# Shaping a nanobody against a PAAR domain

A leucine stands just past a pair of glycines on one strand of the target, a greasy side chain beside residues that have none. The target is a PAAR domain-containing protein from Burkholderiaceae, and the binder is a nanobody. All structures and binding outcomes here come from prediction, and none from measurement.

Target: MRKAVVRHGDPTTTGGLVVAQSSKRFDNGKIVALDGDEATCGDCSGIFKILGTGKGMDEKNRCAVVEQDLVLCPCGKNRVLVGKNPGIFIG

Starting nanobody: QVQLVESGGGLVQPGGSLRLSCAASRSISSFLEVGWYRQAPGKERESVASHFDNGKTRYADSVKGRFTISRDNAKNTVYLQMNSLKPEDTAVYYCTTHERGATEFSWGQGTQVTVSS

This is the structural model for those sequences.
């Protein structure tokens, strides 16, 4: 099943947003998120790393973040989603 | 939703300083992130500085040591102190916020900063 690549500003399941600032690639004007980029959490204070699992797309040995990847925050329930106009899919 | 109004932009000589302010229409104490982005003509919008609700800050490499973000929750205001300004800092600067539960960043209208000798 193909999964969309997540970008800077995309939402999370707890009401956070992805903060991806390291990739040189853009998808419809938004920076692509890579493993180790961060996201906020609606239920936790601060910003936390995302475990990217998007095999088949990487940049300098960091794979892409795809929809439903886990945000490593204390609540354990925060996952990234894809926002509007996804243009890159893996799988 | 939240309205953001930037001020403090202008024309300044290289080496000068400016302080940008961003007034929010409601309490910023609940915001997960407040920040500043900039966009120079012909370039993509880039993050400049971010301040998270746990006090952590982030800066673009090109501005570290020269720019300082802060927030004053009592005044619902976010600041960007810009020192040692360079011509390459010329851009429109946007205040941004991420309110808890929002599905997108909120953006102000922008304030022009021009650094020219």
């Amino acid at each position: 099943m193909r999964k969309a690549v997540v970008r800077h500003g995309d939402p999370t399941t707890t009401g956070g947003l992805v903060v991806a600032q390291s990739s040189k690639r853009f998808d419809n004007g938004k920076i692509v998120a890579l493993d180790g980029d961060e996201a906020t959490c609606g239920d936790c204070s601060g910003i936390f790393k995302i475990l990217g699992t998007g095999k088949g797309m990487d940049e300098k040995n960091r794979c892409a973040v795809v929809e439903q990847d886990l945000v490593l925050c204390p609540c354990g329930k925060n996952r990234v989603l894809v926002g509007k106009n996804p243009g890159i899919f893996i799988g | 939703q939240v309205q953001l109004v930037e001020s403090g932009g202008g024309l300044v000589q290289p080496g000068g300083s400016l302080r940008l302010s961003c007034a929010a229409s409601r309490s910023i104490s609940s915001f997960l992130e407040v920040g500043w982005y900039r966009q120079a003509p012909g370039k993509e919008r880039e993050s400049v500085a971010s301040h998270f609700d746990n006090g952590k800050t982030r800066y673009a490499d090109s501005v570290k040591g020269r720019f300082t973000i802060s927030r004053d929750n009592a005044k619902n205001t976010v600041y960007l102190q810009m020192n040692s300004l360079k011509p390459e800092d010329t851009a429109v600067y946007y205040c941004t916020t991420h309110e808890r539960g929002a599905t997108e960043f909120s953006w102000g209208q922008g304030t022009q900063v021009t650094v020219s000798s």

Numbering is sequential along each chain and follows no antibody scheme. The nanobody's CDR3 loop lies over that leucine, the target's Leu17. CDR2 meets the target's Glu38 and, with CDR1, its loop from Thr40 to Ile47, while the framework reaches its His8, Gln21 and Phe26. Every change is made in the nanobody, on the best design so far, called the template.

## Arginine in place of Phe105

The complex with arginine in place of Phe105 is predicted to hold together more tightly than the starting one. This CDR3 phenylalanine rests on the target's His8, Gly9 and Leu17, whereas arginine keeps only Leu17, presumably through its hydrocarbon stem. The binder's His98 also loses a hydrogen bond to target Thr40, and its Arg100 stops packing on Gly42. These contacts leave the gain unexplained. Arg105 joins the template.

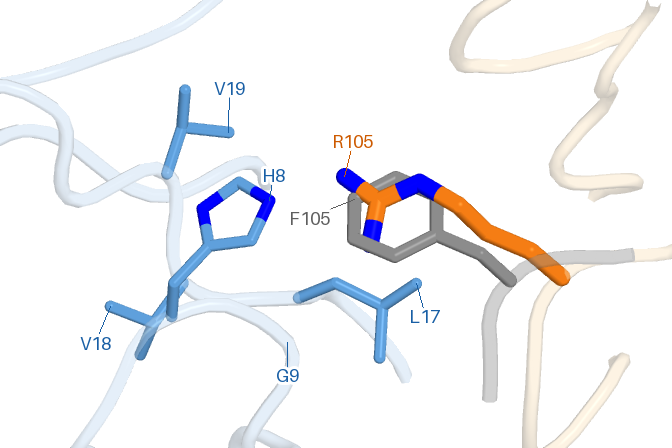
Arginine (orange, new) in place of Phe105 (gray, old), near the target's His8, Gly9 and Leu17 (blue). Throughout, dashed lines are the polar contacts of just the one model drawn; the text counts only contacts that most of the models share.

## Isoleucine in place of Asp53

When isoleucine is introduced in place of Asp53, predicted binding declines sharply, and the mutant cannot be placed reliably. In CDR2, the aspartate lies against the target's Ser45 and hydrogen-bonds to it and to the Gly46 backbone. A hydrocarbon side chain cannot make those bonds, which likely explains the loss.

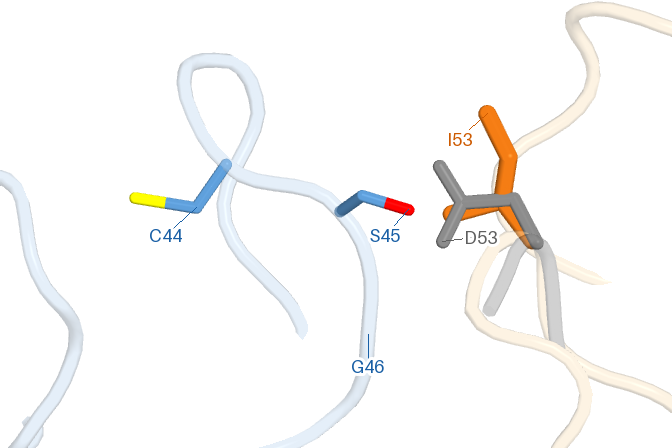
Isoleucine in place of Asp53, overlaid on the template's pose beside target Ser45 and Gly46.

## Histidine in place of Leu32, serine in place of Asp53, glutamine in place of Arg105

With histidine at 32, serine at 53 and glutamine at 105, the mutant is a far weaker predicted binder than the template, with no dependable pose. Leu32, in CDR1, packs on the target's Cys41 in the template, and histidine is more polar. Serine may be too short to replace Asp53, but no single change can be blamed.

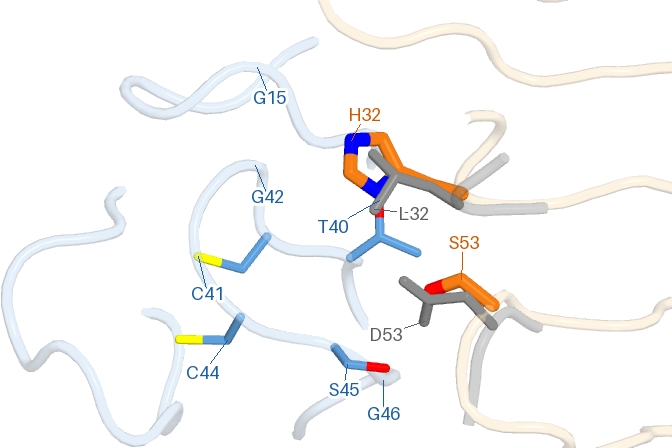
Histidine in place of Leu32 and serine in place of Asp53, near target Cys41, Ser45 and Gly46.

## Glutamine in place of Asn54, leucine in place of Ala102, histidine in place of Arg105

The complex carrying glutamine at 54, leucine at 102 and histidine at 105 is expected to be much looser, and its geometry is uncertain. In the template, Asn54 rests on the target's Gly46, Ala102 grazes Gly15 and Arg105 covers Leu17. Larger side chains beside the glycines might crowd the target's backbone, though the effects cannot be separated.

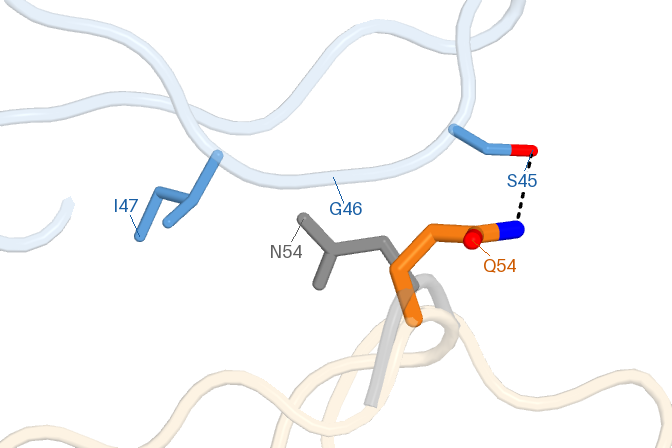
Glutamine in place of Asn54, near target Ser45, Gly46 and Ile47.

## Glutamine in place of Arg105

With glutamine alone in place of Arg105, predicted binding declines. Glutamine still lies on the target's Leu17, and the binder even adds packing from Glu44 to target Gly29 and a hydrogen bond from His98 to the Gly15 backbone. Arginine's length or charge may matter in ways these contacts miss, and it stays.

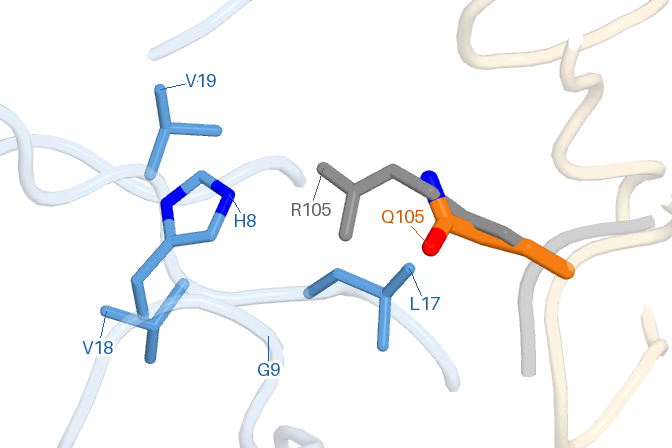
Glutamine in place of Arg105, near target His8, Gly9 and Leu17.

## Isoleucine in place of Leu32, tryptophan in place of Phe52, serine in place of Asp53

Set against the template, the mutant with isoleucine at 32, tryptophan at 52 and serine at 53 is a much weaker binder in the prediction, which settles on no pose. Phe52, in CDR2, sits on the target's Val19, Thr40 and Ile47, a largely nonpolar patch that tryptophan might overfill. Losing Asp53's hydrogen bonds could also suffice, and reshaping Leu32 beside Cys41 adds another unknown.

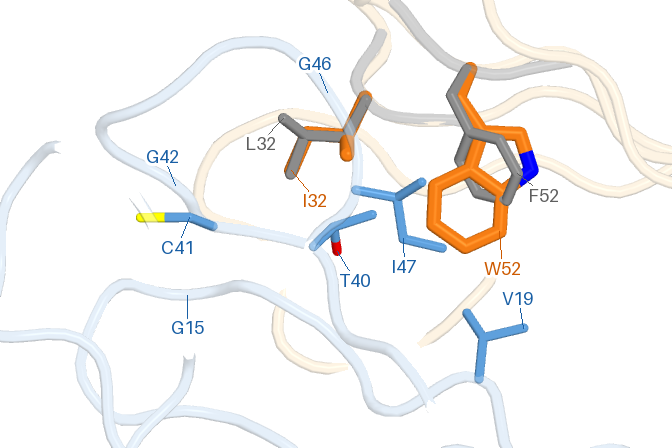
Isoleucine in place of Leu32 and tryptophan in place of Phe52, overlaid on the template's pose near target Thr40, Cys41 and Ile47.

## Aspartate in place of Thr103

The complex with aspartate in place of Thr103 is computed to be tighter than the template's. Both side chains only skim the target's Leu17 from CDR3, so direct contact does not account for the gain. An effect on loop shape or charge is possible. Asp103 is carried forward.

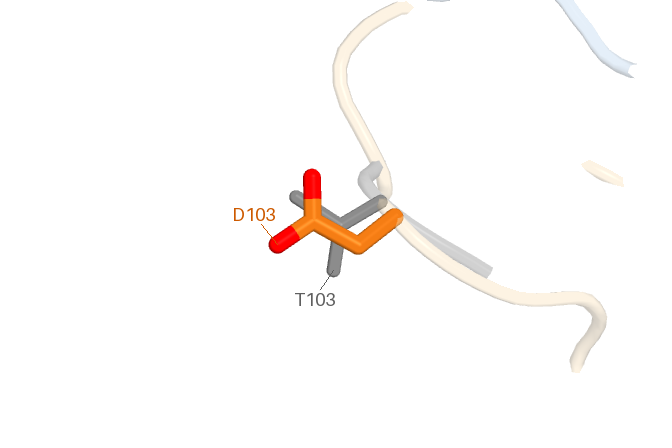
Aspartate in place of Thr103, with no target residue near enough to be drawn.

## Glycine in place of Asp53

When glycine goes in place of Asp53, modelled binding falls steeply. Its backbone hydrogen-bonds to the target's Ser45, and the binder's Leu32 now packs on Gly42, but the bond to Gly46 and the packing on Ser45 vanish. As with isoleucine, the missing carboxylate is a plausible cause.

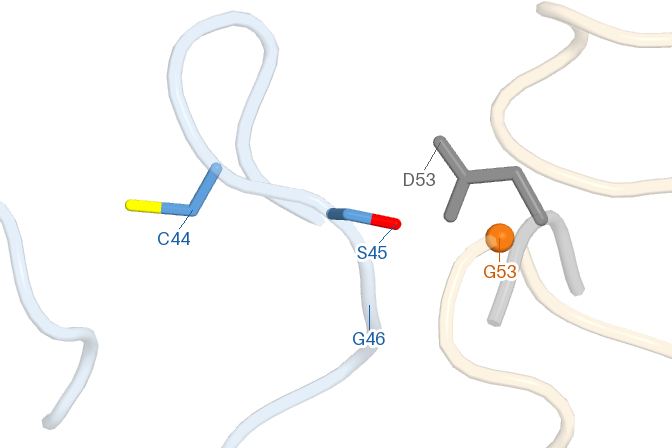
Glycine in place of Asp53, near target Cys44, Ser45 and Gly46.

## Isoleucine in place of Leu32, aspartate in place of Asn54, aspartate in place of Glu104

The mutant with isoleucine at 32 and aspartates at 54 and 104 is a stronger predicted binder than the template. Leu32 by now only brushes several target residues, whereas Ile32 settles on Thr40. Asp54 keeps asparagine's seat on the target's Ser45 and Gly46, and the shorter Asp104 gives up a faint touch with Lys84. The binder's Arg100 gains a hydrogen bond to the backbone of target Cys41. All three changes enter the template, with the credit unresolved.

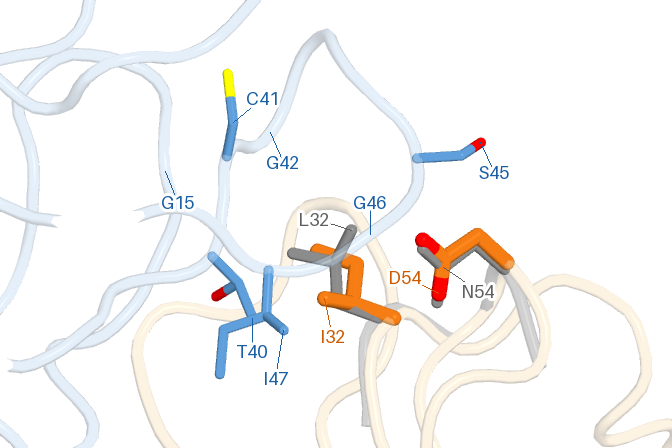
Isoleucine in place of Leu32 and aspartate in place of Asn54, near target Thr40, Ser45 and Gly46.

## Tryptophan in place of Phe52, histidine in place of Arg100, isoleucine in place of Arg105

The complex with tryptophan at 52, histidine at 100 and isoleucine at 105 is predicted to be far less tight, with no trustworthy arrangement. Arg100, in CDR3, hydrogen-bonds to the backbone of the target's Cys41 and Gly42, a reach histidine may lack. Packing on the target's Thr40, Ile47 and Leu17 is also at stake, so the cause stays open.

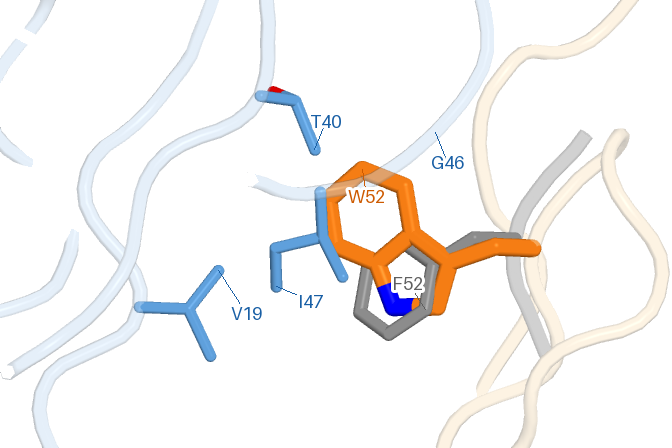
Tryptophan in place of Phe52, overlaid on the template's pose near target Val19, Thr40 and Ile47.

## Threonine in place of Asp54

Putting threonine in place of Asp54 greatly reduces predicted binding. It packs on the target's Ser45 and Gly46 just as aspartate does, so the contacts offer no explanation. Aspartate and asparagine both suit tight turns, and branched threonine may strain this part of CDR2.

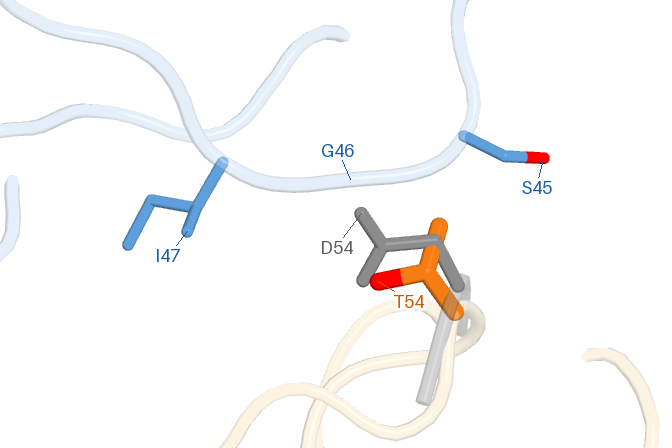
Threonine in place of Asp54, near target Ser45, Gly46 and Ile47.

## Valine in place of His98

The mutant with valine in place of His98 is expected to bind far more weakly than the template, and its position is unresolved. Histidine's flat ring, in CDR3, lies on the target's Gly16 and Leu17. Short, branched valine probably cannot cover that stretch of strand.

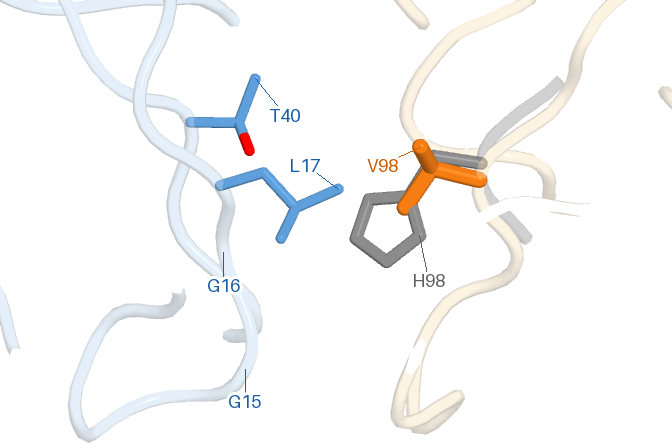
Valine in place of His98, near target Gly15, Gly16, Leu17 and Thr40.

## Glutamate in place of Arg58, valine in place of Ala102, histidine in place of Arg105

The complex with glutamate at 58, valine at 102 and histidine at 105 is much weaker in the prediction, and no pose is convincing. Arg58, in CDR2, forms a salt bridge with the target's Glu38, so glutamate would set like charges together. That is a reasonable suspect, although the changes beside target Gly15 and Leu17 may contribute.

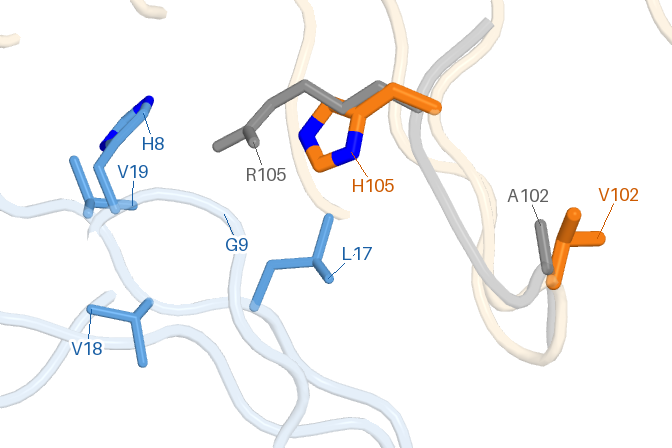
Histidine in place of Arg105 and valine in place of Ala102, overlaid on the template's pose with target His8, Gly9 and Leu17.

## Leucine in place of Asp54

When leucine is introduced in place of Asp54, computed binding drops heavily and the docking becomes unreliable. Leucine resembles aspartate in outline, but the target's Ser45 and Gly46 offer it little greasy surface. Together with threonine, this suggests that both shape and polarity count here.

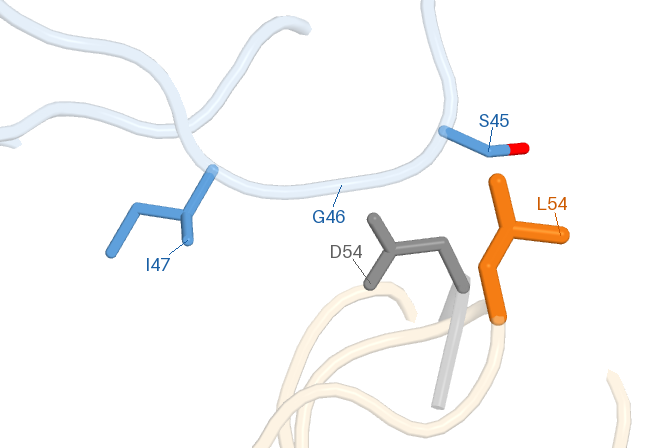
Leucine in place of Asp54, overlaid on the template's pose beside target Ser45 and Gly46.

## Asparagine in place of Arg58

The mutant with asparagine in place of Arg58 is a far weaker predicted binder and has no well-defined pose. Short, neutral asparagine cannot form the salt bridge to the target's Glu38. Losing that attraction appears costly even with no repulsion added.

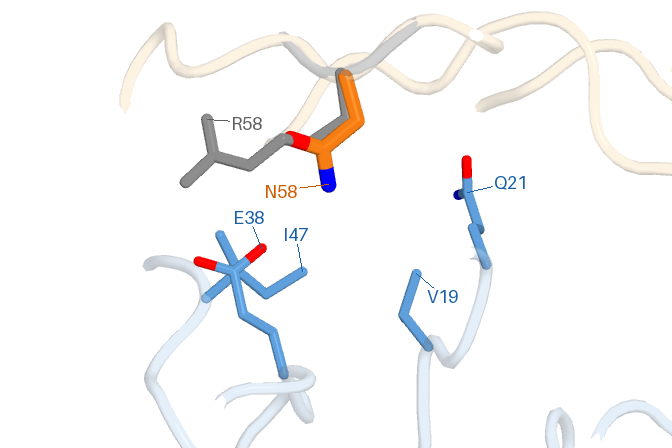
Asparagine in place of Arg58, overlaid on the template's pose near target Gln21 and Glu38.

## Aspartate in place of Arg105

The complex with aspartate in place of Arg105 is modelled as much less tight, with its orientation in doubt. Aspartate lacks the long stem that arginine lays on the target's Leu17, and probably brings a charge too close to that nonpolar side chain.

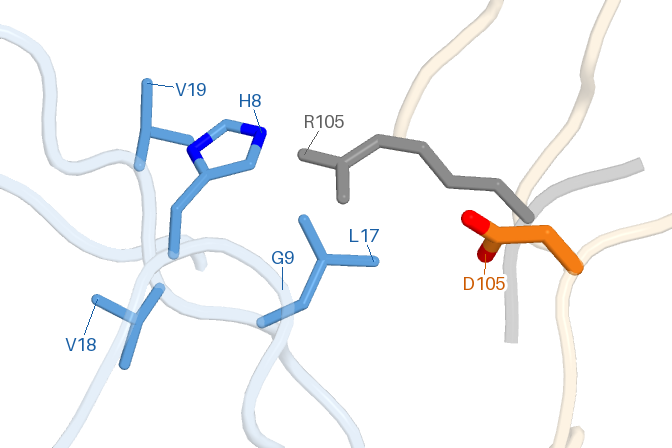
Aspartate in place of Arg105, near target His8, Gly9 and Leu17.

## Tryptophan in place of Arg105

With tryptophan in place of Arg105, predicted binding holds roughly steady. Its rings cover the target's His8, Gly9 and Leu17, as the original phenylalanine does. The binder's Phe52 gains packing on target Gly46, while Arg100 loses its bond to Cys41. These shifts may cancel, and the template keeps arginine.

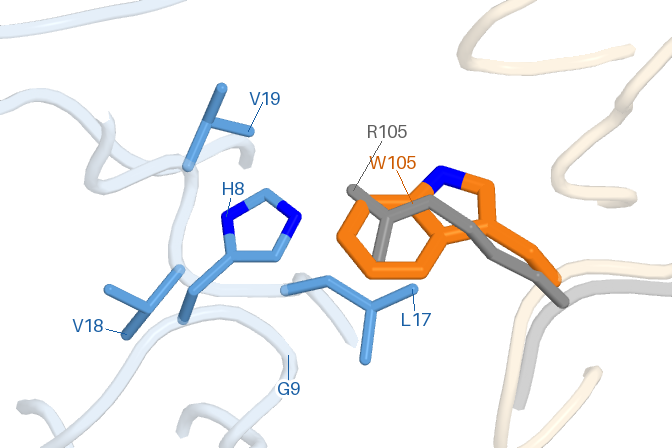
Tryptophan in place of Arg105, near target His8, Gly9 and Leu17.

## Proline in place of Asp54, histidine in place of Tyr59, leucine in place of Arg105

Set against the template, the mutant with proline at 54, histidine at 59 and leucine at 105 is predicted to bind far more weakly, with no secure placement. Proline could distort CDR2 beside the target's Ser45 and Gly46. Tyr59 only grazes target Gln21, and leucine shortens the side chain over Leu17. Their separate effects are unknown.

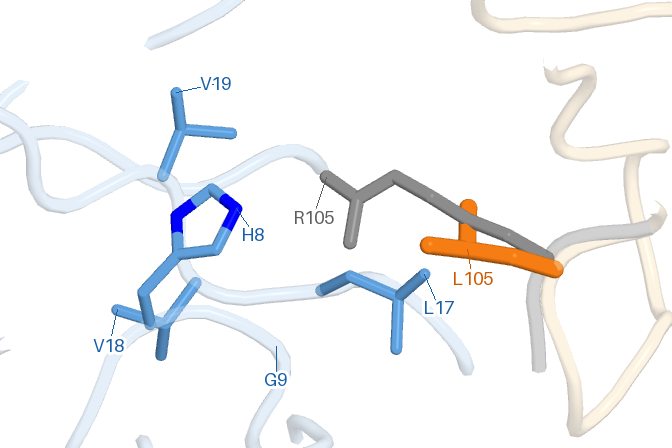
Leucine in place of Arg105, overlaid on the template's pose near target His8, Gly9 and Leu17.

## What this target wants from a binder

The best design carries Ile32, Asp54, Asp103, Asp104 and Arg105. It is predicted to bind far better than the starting nanobody, and its interface is modelled with confidence.

Final nanobody: QVQLVESGGGLVQPGGSLRLSCAASRSISSFIEVGWYRQAPGKERESVASHFDDGKTRYADSVKGRFTISRDNAKNTVYLQMNSLKPEDTAVYYCTTHERGADDRSWGQGTQVTVSS

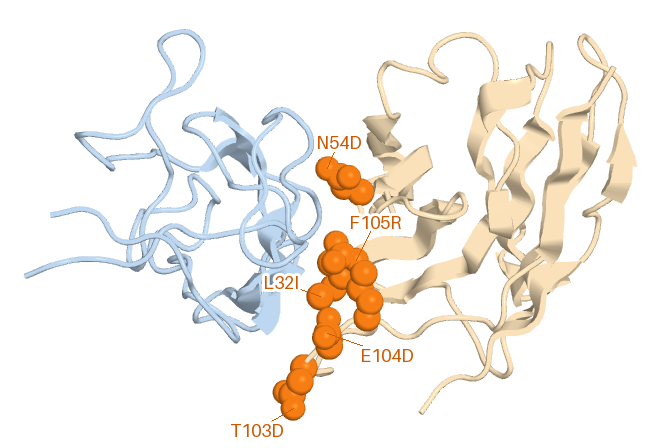
The whole final complex, with the target pale blue, the binder pale orange and side chains that differ from the start as orange spheres.

The predictions favor a CDR2 with Asp53 hydrogen-bonding to the target's Gly46 backbone, a compact polar aspartate or asparagine at 54 against Ser45 and Gly46, and a long, positive Arg58 facing Glu38. In CDR3 they favor His98's flat ring on the target's Gly16 and Leu17, and a large side chain at 105 over Leu17, either arginine or tryptophan. Aspartate at 103 helps for reasons the contacts do not show.

Other contacts have less direct support, since these positions are never varied alone. Ile32 and Phe52 supply nonpolar packing on the target's Thr40, Phe52 also covers Ile47, and Arg100 bonds to the backbone of Cys41 and Gly42. In the framework, Tyr37 and Ser47 hydrogen-bond to the target's His8 and Gln21, and Glu44 rests on Phe26.

The predictions disfavor removing the carboxylate at 53 or the positive charge at 58, and they disfavor threonine or leucine at 54, valine at 98, and glutamine or especially aspartate at 105.